The target is a bacterial ArsR family transcriptional regulator.

Target sequence (its residues carry no prefix): MMSHEGELYRQHVRLSLLRCLVKAADYSLNDSILCDMLRAVRFSVTRDQVRGELYWLAEQGLLRIETYDTITVAVLTERGQDVAIGTASHPGIKRPSAR

Starting antibody Fv (heavy chain H: and light chain L:, each numbered sequentially): VH: EVQLVESGGGLVQPGRSLRLSCAASGFTFSDYGMHWVRQAPGKGLEWVSGINLDGSSTGYADSVKGRFIISRDNAKNSLHLQMNSLRVEDTALYYCAKQGFLPIDDDGLVLPLGLDVWGQGTTVTVSS VL: QSVLTQPPSVSGAPGQRVTISCTGSSSNNLRAYHVHWYQQLPGTAPKLLIYDNKKRPSGVPDRFSGSKSGTSASLAITGLQAEDEADYYCQSAENAFVPLVFGGGTRLTVL

Predicted starting complex, target first:
Amino acid sequence: MMSHEGELYRQHVRLSLLRCLVKAADYSLNDSILCDMLRAVRFSVTRDQVRGELYWLAEQGLLRIETYDTITVAVLTERGQDVAIGTASHPGIKRPSAR
Amino acid sequence: EVQLVESGGGLVQPGRSLRLSCAASGFTFSDYGMHWVRQAPGKGLEWVSGINLDGSSTGYADSVKGRFIISRDNAKNSLHLQMNSLRVEDTALYYCAKQGFLPIDDDGLVLPLGLDVWGQGTTVTVSS
Amino acid sequence: QSVLTQPPSVSGAPGQRVTISCTGSSSNNLRAYHVHWYQQLPGTAPKLLIYDNKKRPSGVPDRFSGSKSGTSASLAITGLQAEDEADYYCQSAENAFVPLVFGGGTRLTVL
């Protein structure tokens, strides 16, 4: 059973993944690189967990998945870009901070 | 003003050891990952080893794994490469290089870039 | 085991356009990885020329451009100049940090 804090944590992970992708060339990065980037800022995530969130985000239409052997590549959609920068919202994703 | 200066190269016999050093200045050394890249005479670039900003993670090329040890001293702004059991094939110019980053947000999330600053290298010759 | 393949040499006349290819293997599929490019002028250290497939660091002229399509990356140099005569290396990273993989290098000769 997932706690409220576990759900907020996943919402934050999802936003962070989208923010990485919006800054990346061709709006794409693989799961291994994304996992390393998140771990560098002390997210407690495994590569499997990152891949699971990417598939969830793909089901929401926010990115597309390309698979090469054991590597999952995420490619941000136009709607995913809008959510990453805060021009659109999604209930399963943390809202970017207001300024 | 960003500089990397390598030292410690020399002529050594096979089986011996050398310790390379790289002095960093003009940037906050402890914020960046660092790498050693070598180039044998007349050959291309070969990645040797890398170390993250706090030294908690390291990596090595298969050709040097088990023989070379990368380390850093963030208090002294220095990067090091302990090279043990040297072979003739280790003869090269050894470069110190800085990993660049692009900030993504205010929470410290960064996108790794290429190697944006290089030293001039220090020469290691392994010969009988 | 990762390998990046570049032609050993390319040439062009001043003012012309040249391209240098960088091709991944089946085990290093460049669709999954971003590519950086370095220029090494004779007798000097390498210099970052292109990062993240196509982005230019400050100070690199826009006549240098990078692209990636499928399993291949390309560096294009337009308005070729004599001072562009150098070795060019592509590089990928299998993770955000290590290991790094360099191509074999391409020597550009300006005729």

Every structure here, and every verdict on binding, is computed rather than measured.

## Step 1: H:I104L and H:L109M

Both mutations fall in CDR-H3. H:I104 rests against R19, C20 and K23, while H:L109 sits in a mostly nonpolar helical patch formed by S16, C20, M37, L38 and V41. The pair ranks lower than the starting design, which remains the reference, meaning the best design so far.

H:L104 loses R19, and H:M109 reaches R19 but gives up M37 and L38. Both side chains are still hydrophobic, so shape probably matters here.

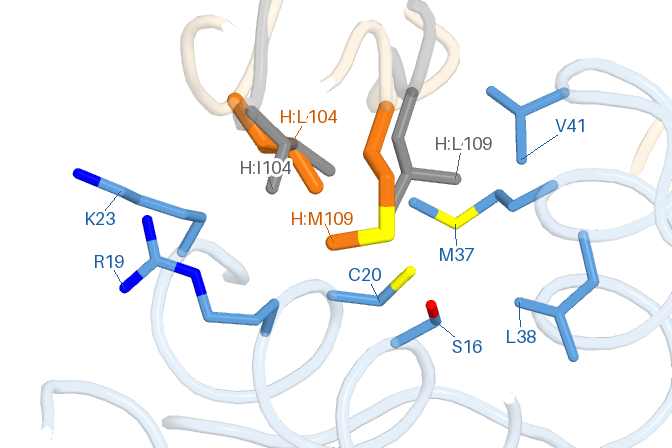
H:I104L and H:L109M (old side chains gray, new ones orange) beside target residues R19, C20, K23, M37 and V41 (blue). The close-ups each come from a single predicted structure, whose polar contacts are dashed; a bond that most other predictions lack is treated as absent in the text.

## Step 2: H:D107E and H:L109F

H:D107, which only grazes H12 and V41, gets longer, and the leucine in the helical patch becomes aromatic. The result is a predicted loss.

H:E107 stays peripheral. H:F109 keeps S16 and V41 and finds F43, but leaves C20, M37 and L38. The ring may not fit where leucine does, though the two mutations cannot be separated.

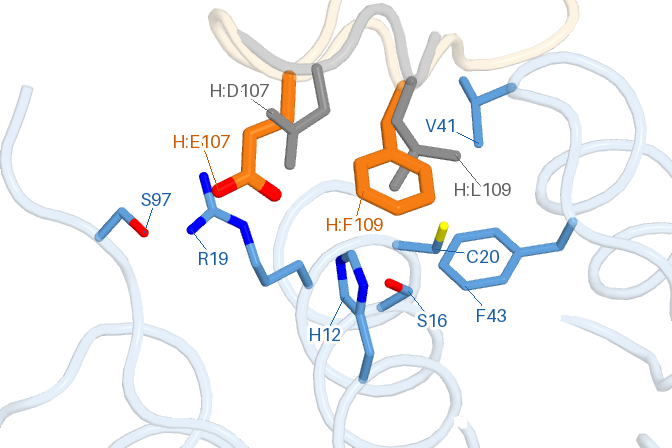
H:D107E and H:L109F with target residues H12, S16, C20, V41 and F43.

## Step 3: L:A32Q

In CDR-L1, L:A32 touches I71 and hydrogen-bonds to N30 through its backbone. Glutamine here is inferior by the score.

The backbone bond survives, but the side chain lies against Y68 instead, and neighboring L:Y33 also loses I71. A longer residue seems to disturb how the loop sits on the target's strands.

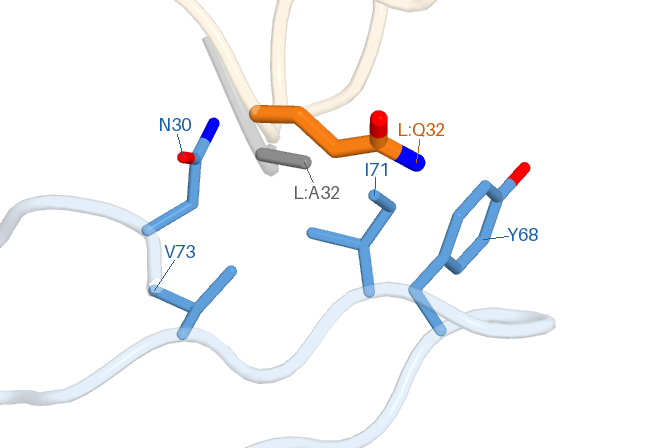
L:A32Q with target residues N30, Y68, I71 and V73.

## Step 4: L:A32Y

The same alanine, beside N30 and I71, now becomes tyrosine. This ranks far lower than the reference.

The modelled arrangement is too uncertain to read contacts from. Together with glutamine, the result suggests there is little room at this position.

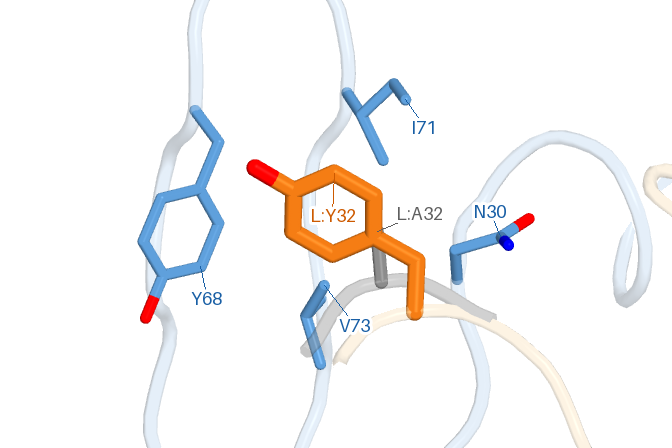
L:A32Y with target residues N30, Y68, I71 and V73.

## Step 5: H:G100L

H:G100 in CDR-H3 has no lasting contact with the target. Replacing it with leucine is a predicted gain, and this design becomes the reference.

The leucine makes no steady contact either. Elsewhere, H:L111 picks up A24 and L:F97 meets D36 and A40, while H:D105 loses its salt bridge to R19. Replacing a flexible glycine may help indirectly, by settling the loop.

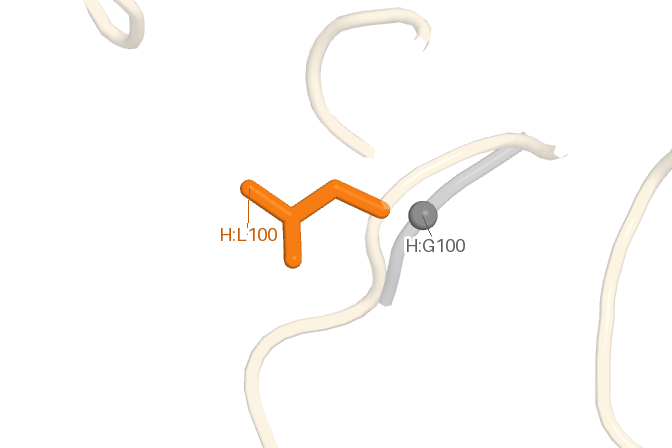
H:G100L, with no target residue near enough to draw.

## Step 6: H:L109I and L:H34F

H:L109 fills the helical patch, and L:H34 in CDR-L1 touches A25 and hydrogen-bonds to the backbone of S28. Changing both is predicted to destabilize the complex.

H:I109 contacts M37, V41 and F43 but loses S16, C20 and L38. L:F34 trades the histidine's contacts for A24, L29 and I33. New hydrogen bonds elsewhere, to H12 and D26, are not enough to compensate. Isoleucine's earlier branching may suit the patch poorly, but either mutation could be responsible.

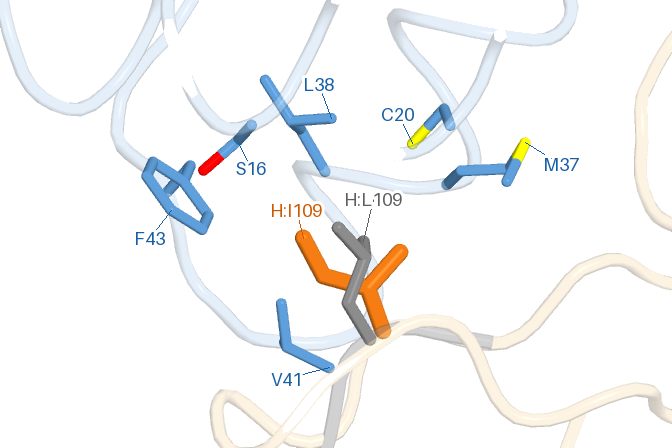
H:L109I with target residues S16, C20, M37, L38, V41 and F43.

## Step 7: H:L53D

This mutation puts a charge in CDR-H2, replacing a leucine that does not consistently touch the target. It ranks worse.

The aspartate finds no steady partner on the target, while H:P112 loses M37 and L:F97 loses D36 and A40. The cost is presumably indirect, through the positioning of other loops.

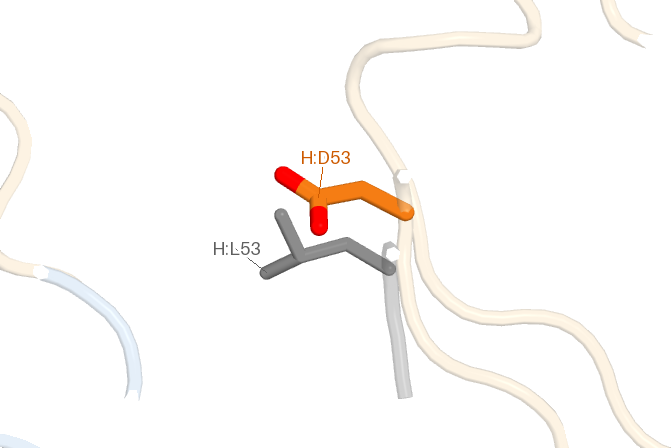
H:L53D, with no target residue close enough to show.

## Step 8: H:G33A and L:H34L

H:G33 in CDR-H1 has no stable target contact, whereas L:H34 engages A25 and the S28 backbone. The pair is superior by the score, and both mutations join H:G100L in the reference.

L:L34 now leans on L29. H:L102 gains K23, L:D52 gains A24 and L:N53 hydrogen-bonds to D26, although L:K55 loses its bond to the K23 backbone. Leucine against leucine is a plausible nonpolar match, and alanine may stiffen CDR-H1, but neither can take the credit alone.

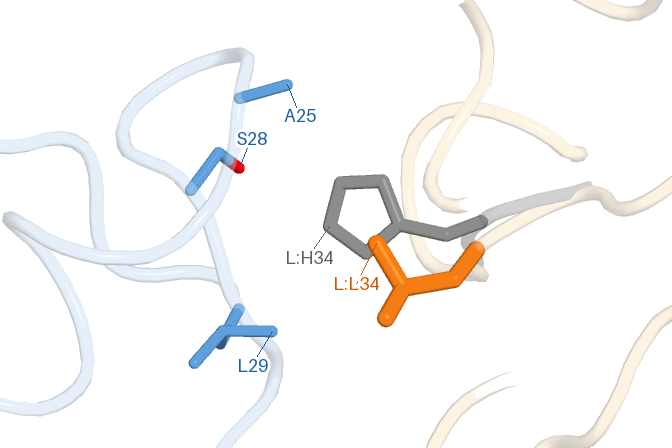
L:H34L with target residues A25, S28 and L29.

## Step 9: L:R31W and L:A96K

L:R31 in CDR-L1 forms a salt bridge with E66 and lies against Y68. L:A96 in CDR-L3 nestles against I33 and D36, with a backbone hydrogen bond to D36. Mutating both brings a large predicted loss.

Tryptophan hydrogen-bonds to E66 and Y68 but cannot supply the charge. Lysine still touches D36, yet loses I33 and the backbone bond without forming a salt bridge. L:Y33, L:N95 and L:F97 also shed contacts, suggesting that both loops are disturbed.

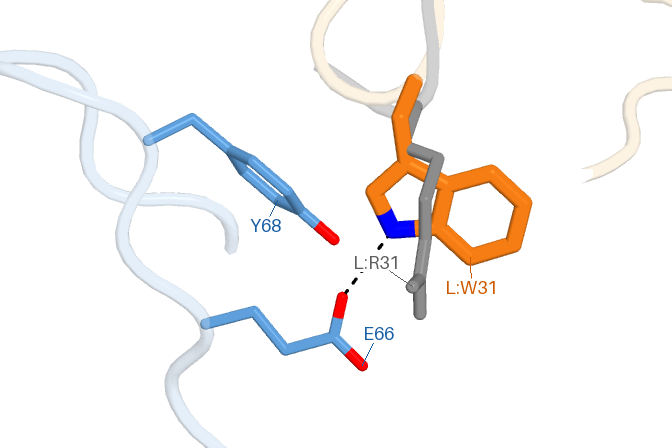
L:R31W with target residues E66 and Y68.

## Step 10: L:D52T

L:D52 in CDR-L2 sits against the target loop at A24 and A25 and hydrogen-bonds to the A25 backbone. Threonine ranks far worse.

It retains only a packing contact with A25, and in CDR-H3, H:L102, H:I104 and H:L111 lose K23, C20 and A24 respectively. The aspartate's bond probably helps align the wider interface.

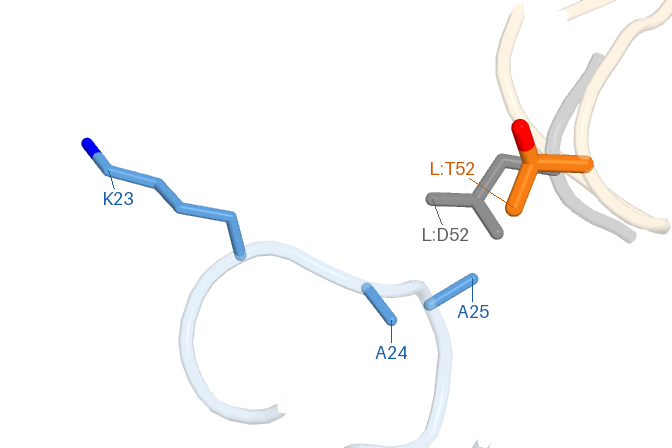
L:D52T with target residues K23, A24 and A25.

## Step 11: L:Y33K and L:F97P

Two aromatic residues change: L:Y33, which touches I71, and L:F97, which covers D36 and A40. The design is far inferior by the score.

Lysine merely brushes N30, and proline has no lasting contact. The salt bridge from L:R31 to E66 and the backbone bond from L:A96 to D36 go too. One or both rings likely support their neighbors as well as providing contact surface.

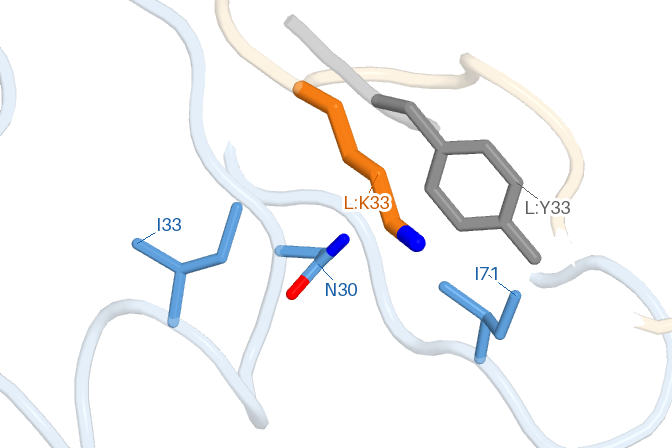
L:Y33K with target residues N30, I33 and I71.

## Step 12: L:N95Q

L:N95 in CDR-L3 hydrogen-bonds to S32, and glutamine extends its amide by one carbon. The ranking is essentially unchanged, so the reference keeps asparagine.

L:Q95 only skims S32, I33 and D36. The bond to S32 therefore seems to contribute little.

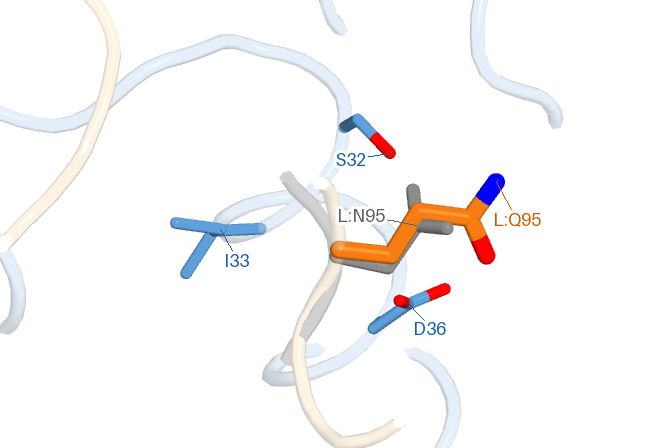
L:N95Q with target residues S32, I33 and D36.

## Step 13: L:P99V

L:P99, further along CDR-L3, makes no persistent target contact. Valine is predicted to stabilize the complex and is carried into the reference.

The valine does not engage the target itself. However, L:Y33 gains I33, L:F97 gains M37 and L:N95 switches its hydrogen bond from S32 to D36, while L:N29 leaves Y68. Removing proline's backbone constraint may let the loop settle against the helix.

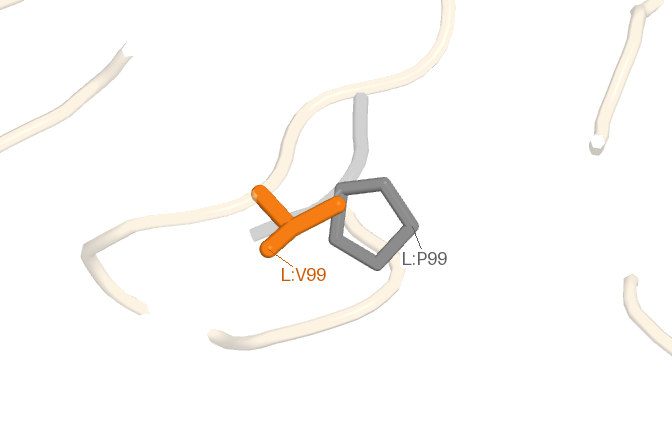
L:P99V, with no target residue within drawing range.

## Step 14: L:A96F

The alanine that touches I33 and D36, bonding to the latter through its backbone, becomes phenylalanine. It ranks lower.

The ring keeps I33 but loses D36, bond included, and L:Y33 comes off I33. The lysine variant lacks the same bond, so bulk here probably holds the backbone away from the target.

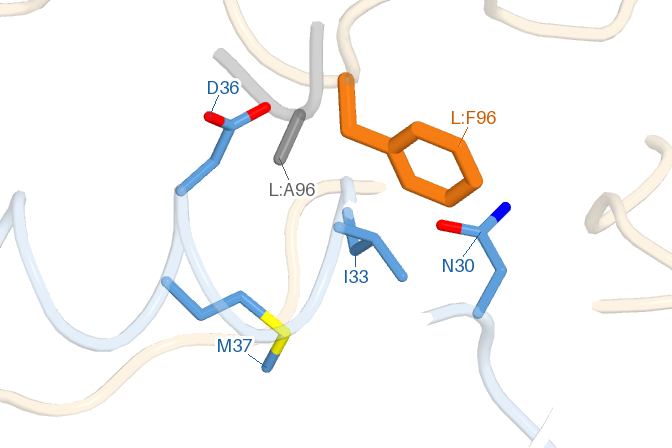
L:A96F with target residues N30, I33, D36 and M37.

## Step 15: H:V110M and L:D52M

H:V110 in CDR-H3 has only a glancing contact with M37, while L:D52 holds A24 and A25. The double methionine variant is a predicted loss.

H:M110 remains marginal. L:M52 touches both alanines but loses the hydrogen bond to A25, and L:N53 loses its bond to D26. The H:D105 salt bridge to R19 returns without rescuing the design. As with threonine, the missing A25 bond is a likely cause, though it is not isolated here.

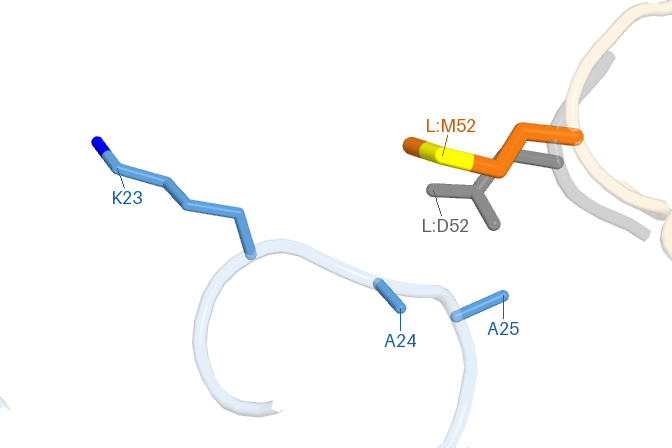
L:D52M with target residues K23, A24 and A25.

## Step 16: H:L109G

This mutation removes the side chain that contacts S16, C20, M37 and V41 in the reference. It is predicted to destabilize the complex.

Glycine scarcely reaches V41, and no other contacts change. That makes this the cleanest evidence that filling the nonpolar patch matters.

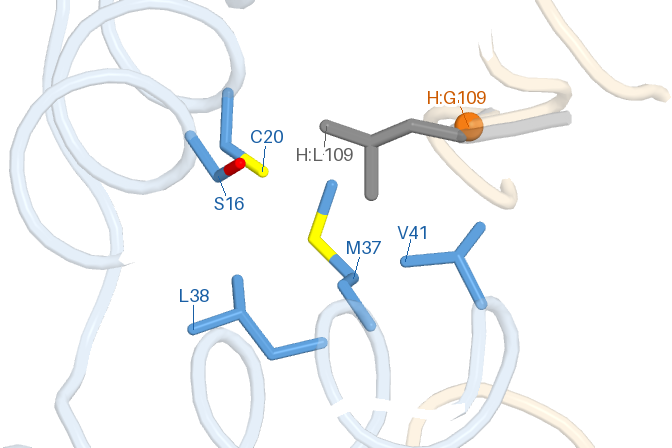
H:L109G with target residues S16, C20, M37, L38 and V41.

## Step 17: L:N53D

L:N53 in CDR-L2 hydrogen-bonds to D26. Aspartate, nearly identical in shape, is inferior by the score.

The bond gives way to two negative charges side by side, and L:Y33 also loses I33. Repulsion from D26 is the simplest explanation.

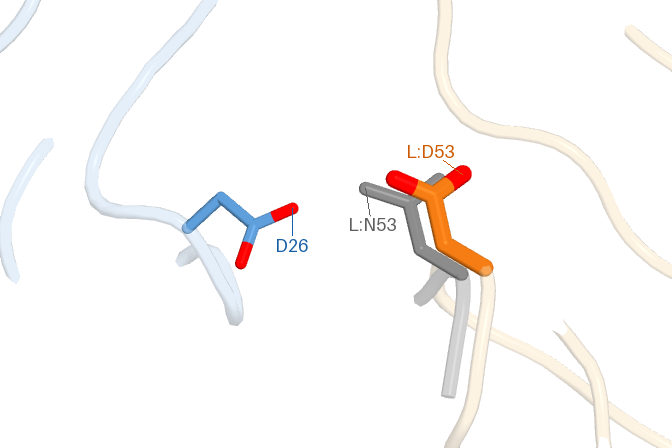
L:N53D with target residue D26.

## Step 18: H:I104V and L:K55R

H:I104 lies against R19, C20 and K23, and L:K55 in CDR-L2 touches A25. The pair ranks about level with the reference and is not kept.

Valine preserves those contacts and adds a backbone hydrogen bond to R19. Arginine keeps A25 and bonds to the K23 backbone. Similar chemistry seems tolerated, but the contacts do not explain why the extra bonds bring no predicted gain.

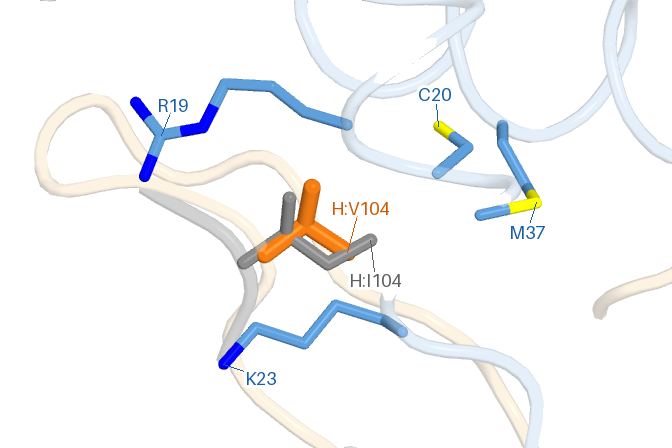
H:I104V with target residues R19, C20, K23 and M37.

## The best design and what the target wants

The best design is the reference from step 13, carrying H:G33A, H:G100L, L:H34L and L:P99V. It ranks far higher than the start, and its interface is predicted with confidence.

Final sequence: VH: EVQLVESGGGLVQPGRSLRLSCAASGFTFSDYAMHWVRQAPGKGLEWVSGINLDGSSTGYADSVKGRFIISRDNAKNSLHLQMNSLRVEDTALYYCAKQLFLPIDDDGLVLPLGLDVWGQGTTVTVSS VL: QSVLTQPPSVSGAPGQRVTISCTGSSSNNLRAYLVHWYQQLPGTAPKLLIYDNKKRPSGVPDRFSGSKSGTSASLAITGLQAEDEADYYCQSAENAFVVLVFGGGTRLTVL

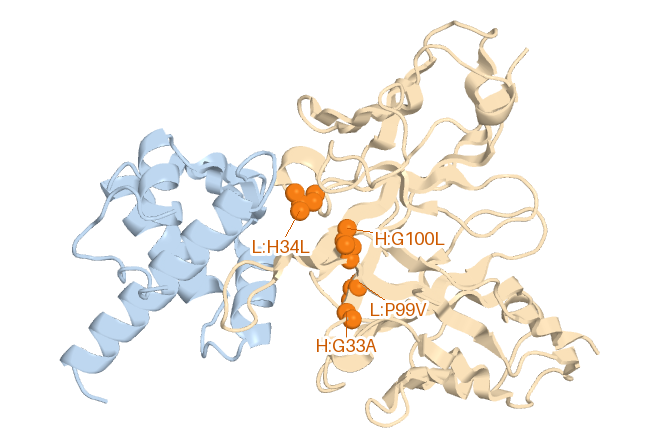
The whole final complex, with the target pale blue, the binder pale orange and side chains that differ from the start as orange spheres.

Against the target's helices, the predictions favor aliphatic side chains from CDR-H3: H:L109 in the patch around C20, M37 and V41, isoleucine or perhaps valine at H:104, and H:L111 alongside. At the A24 to D26 loop, they favor hydrogen bonds from L:D52 and a neutral L:N53, with L:K54 supplying a positive charge for D26.

They also favor small residues at L:32 and L:96, whose backbones bond to N30 and D36. Paired mutations give less direct support to the aromatic L:Y33 and L:F97, the positive L:R31 beside E66, and leucine at L:34. Positions without steady target contact deserve attention too, since leucine at H:100 and valine at L:99 each bring a predicted gain.

The changes to avoid, on these predictions, are bulk at L:32 or L:96, aspartate at L:53 or H:53, replacing L:D52, and emptying or reshaping the contact made by H:L109.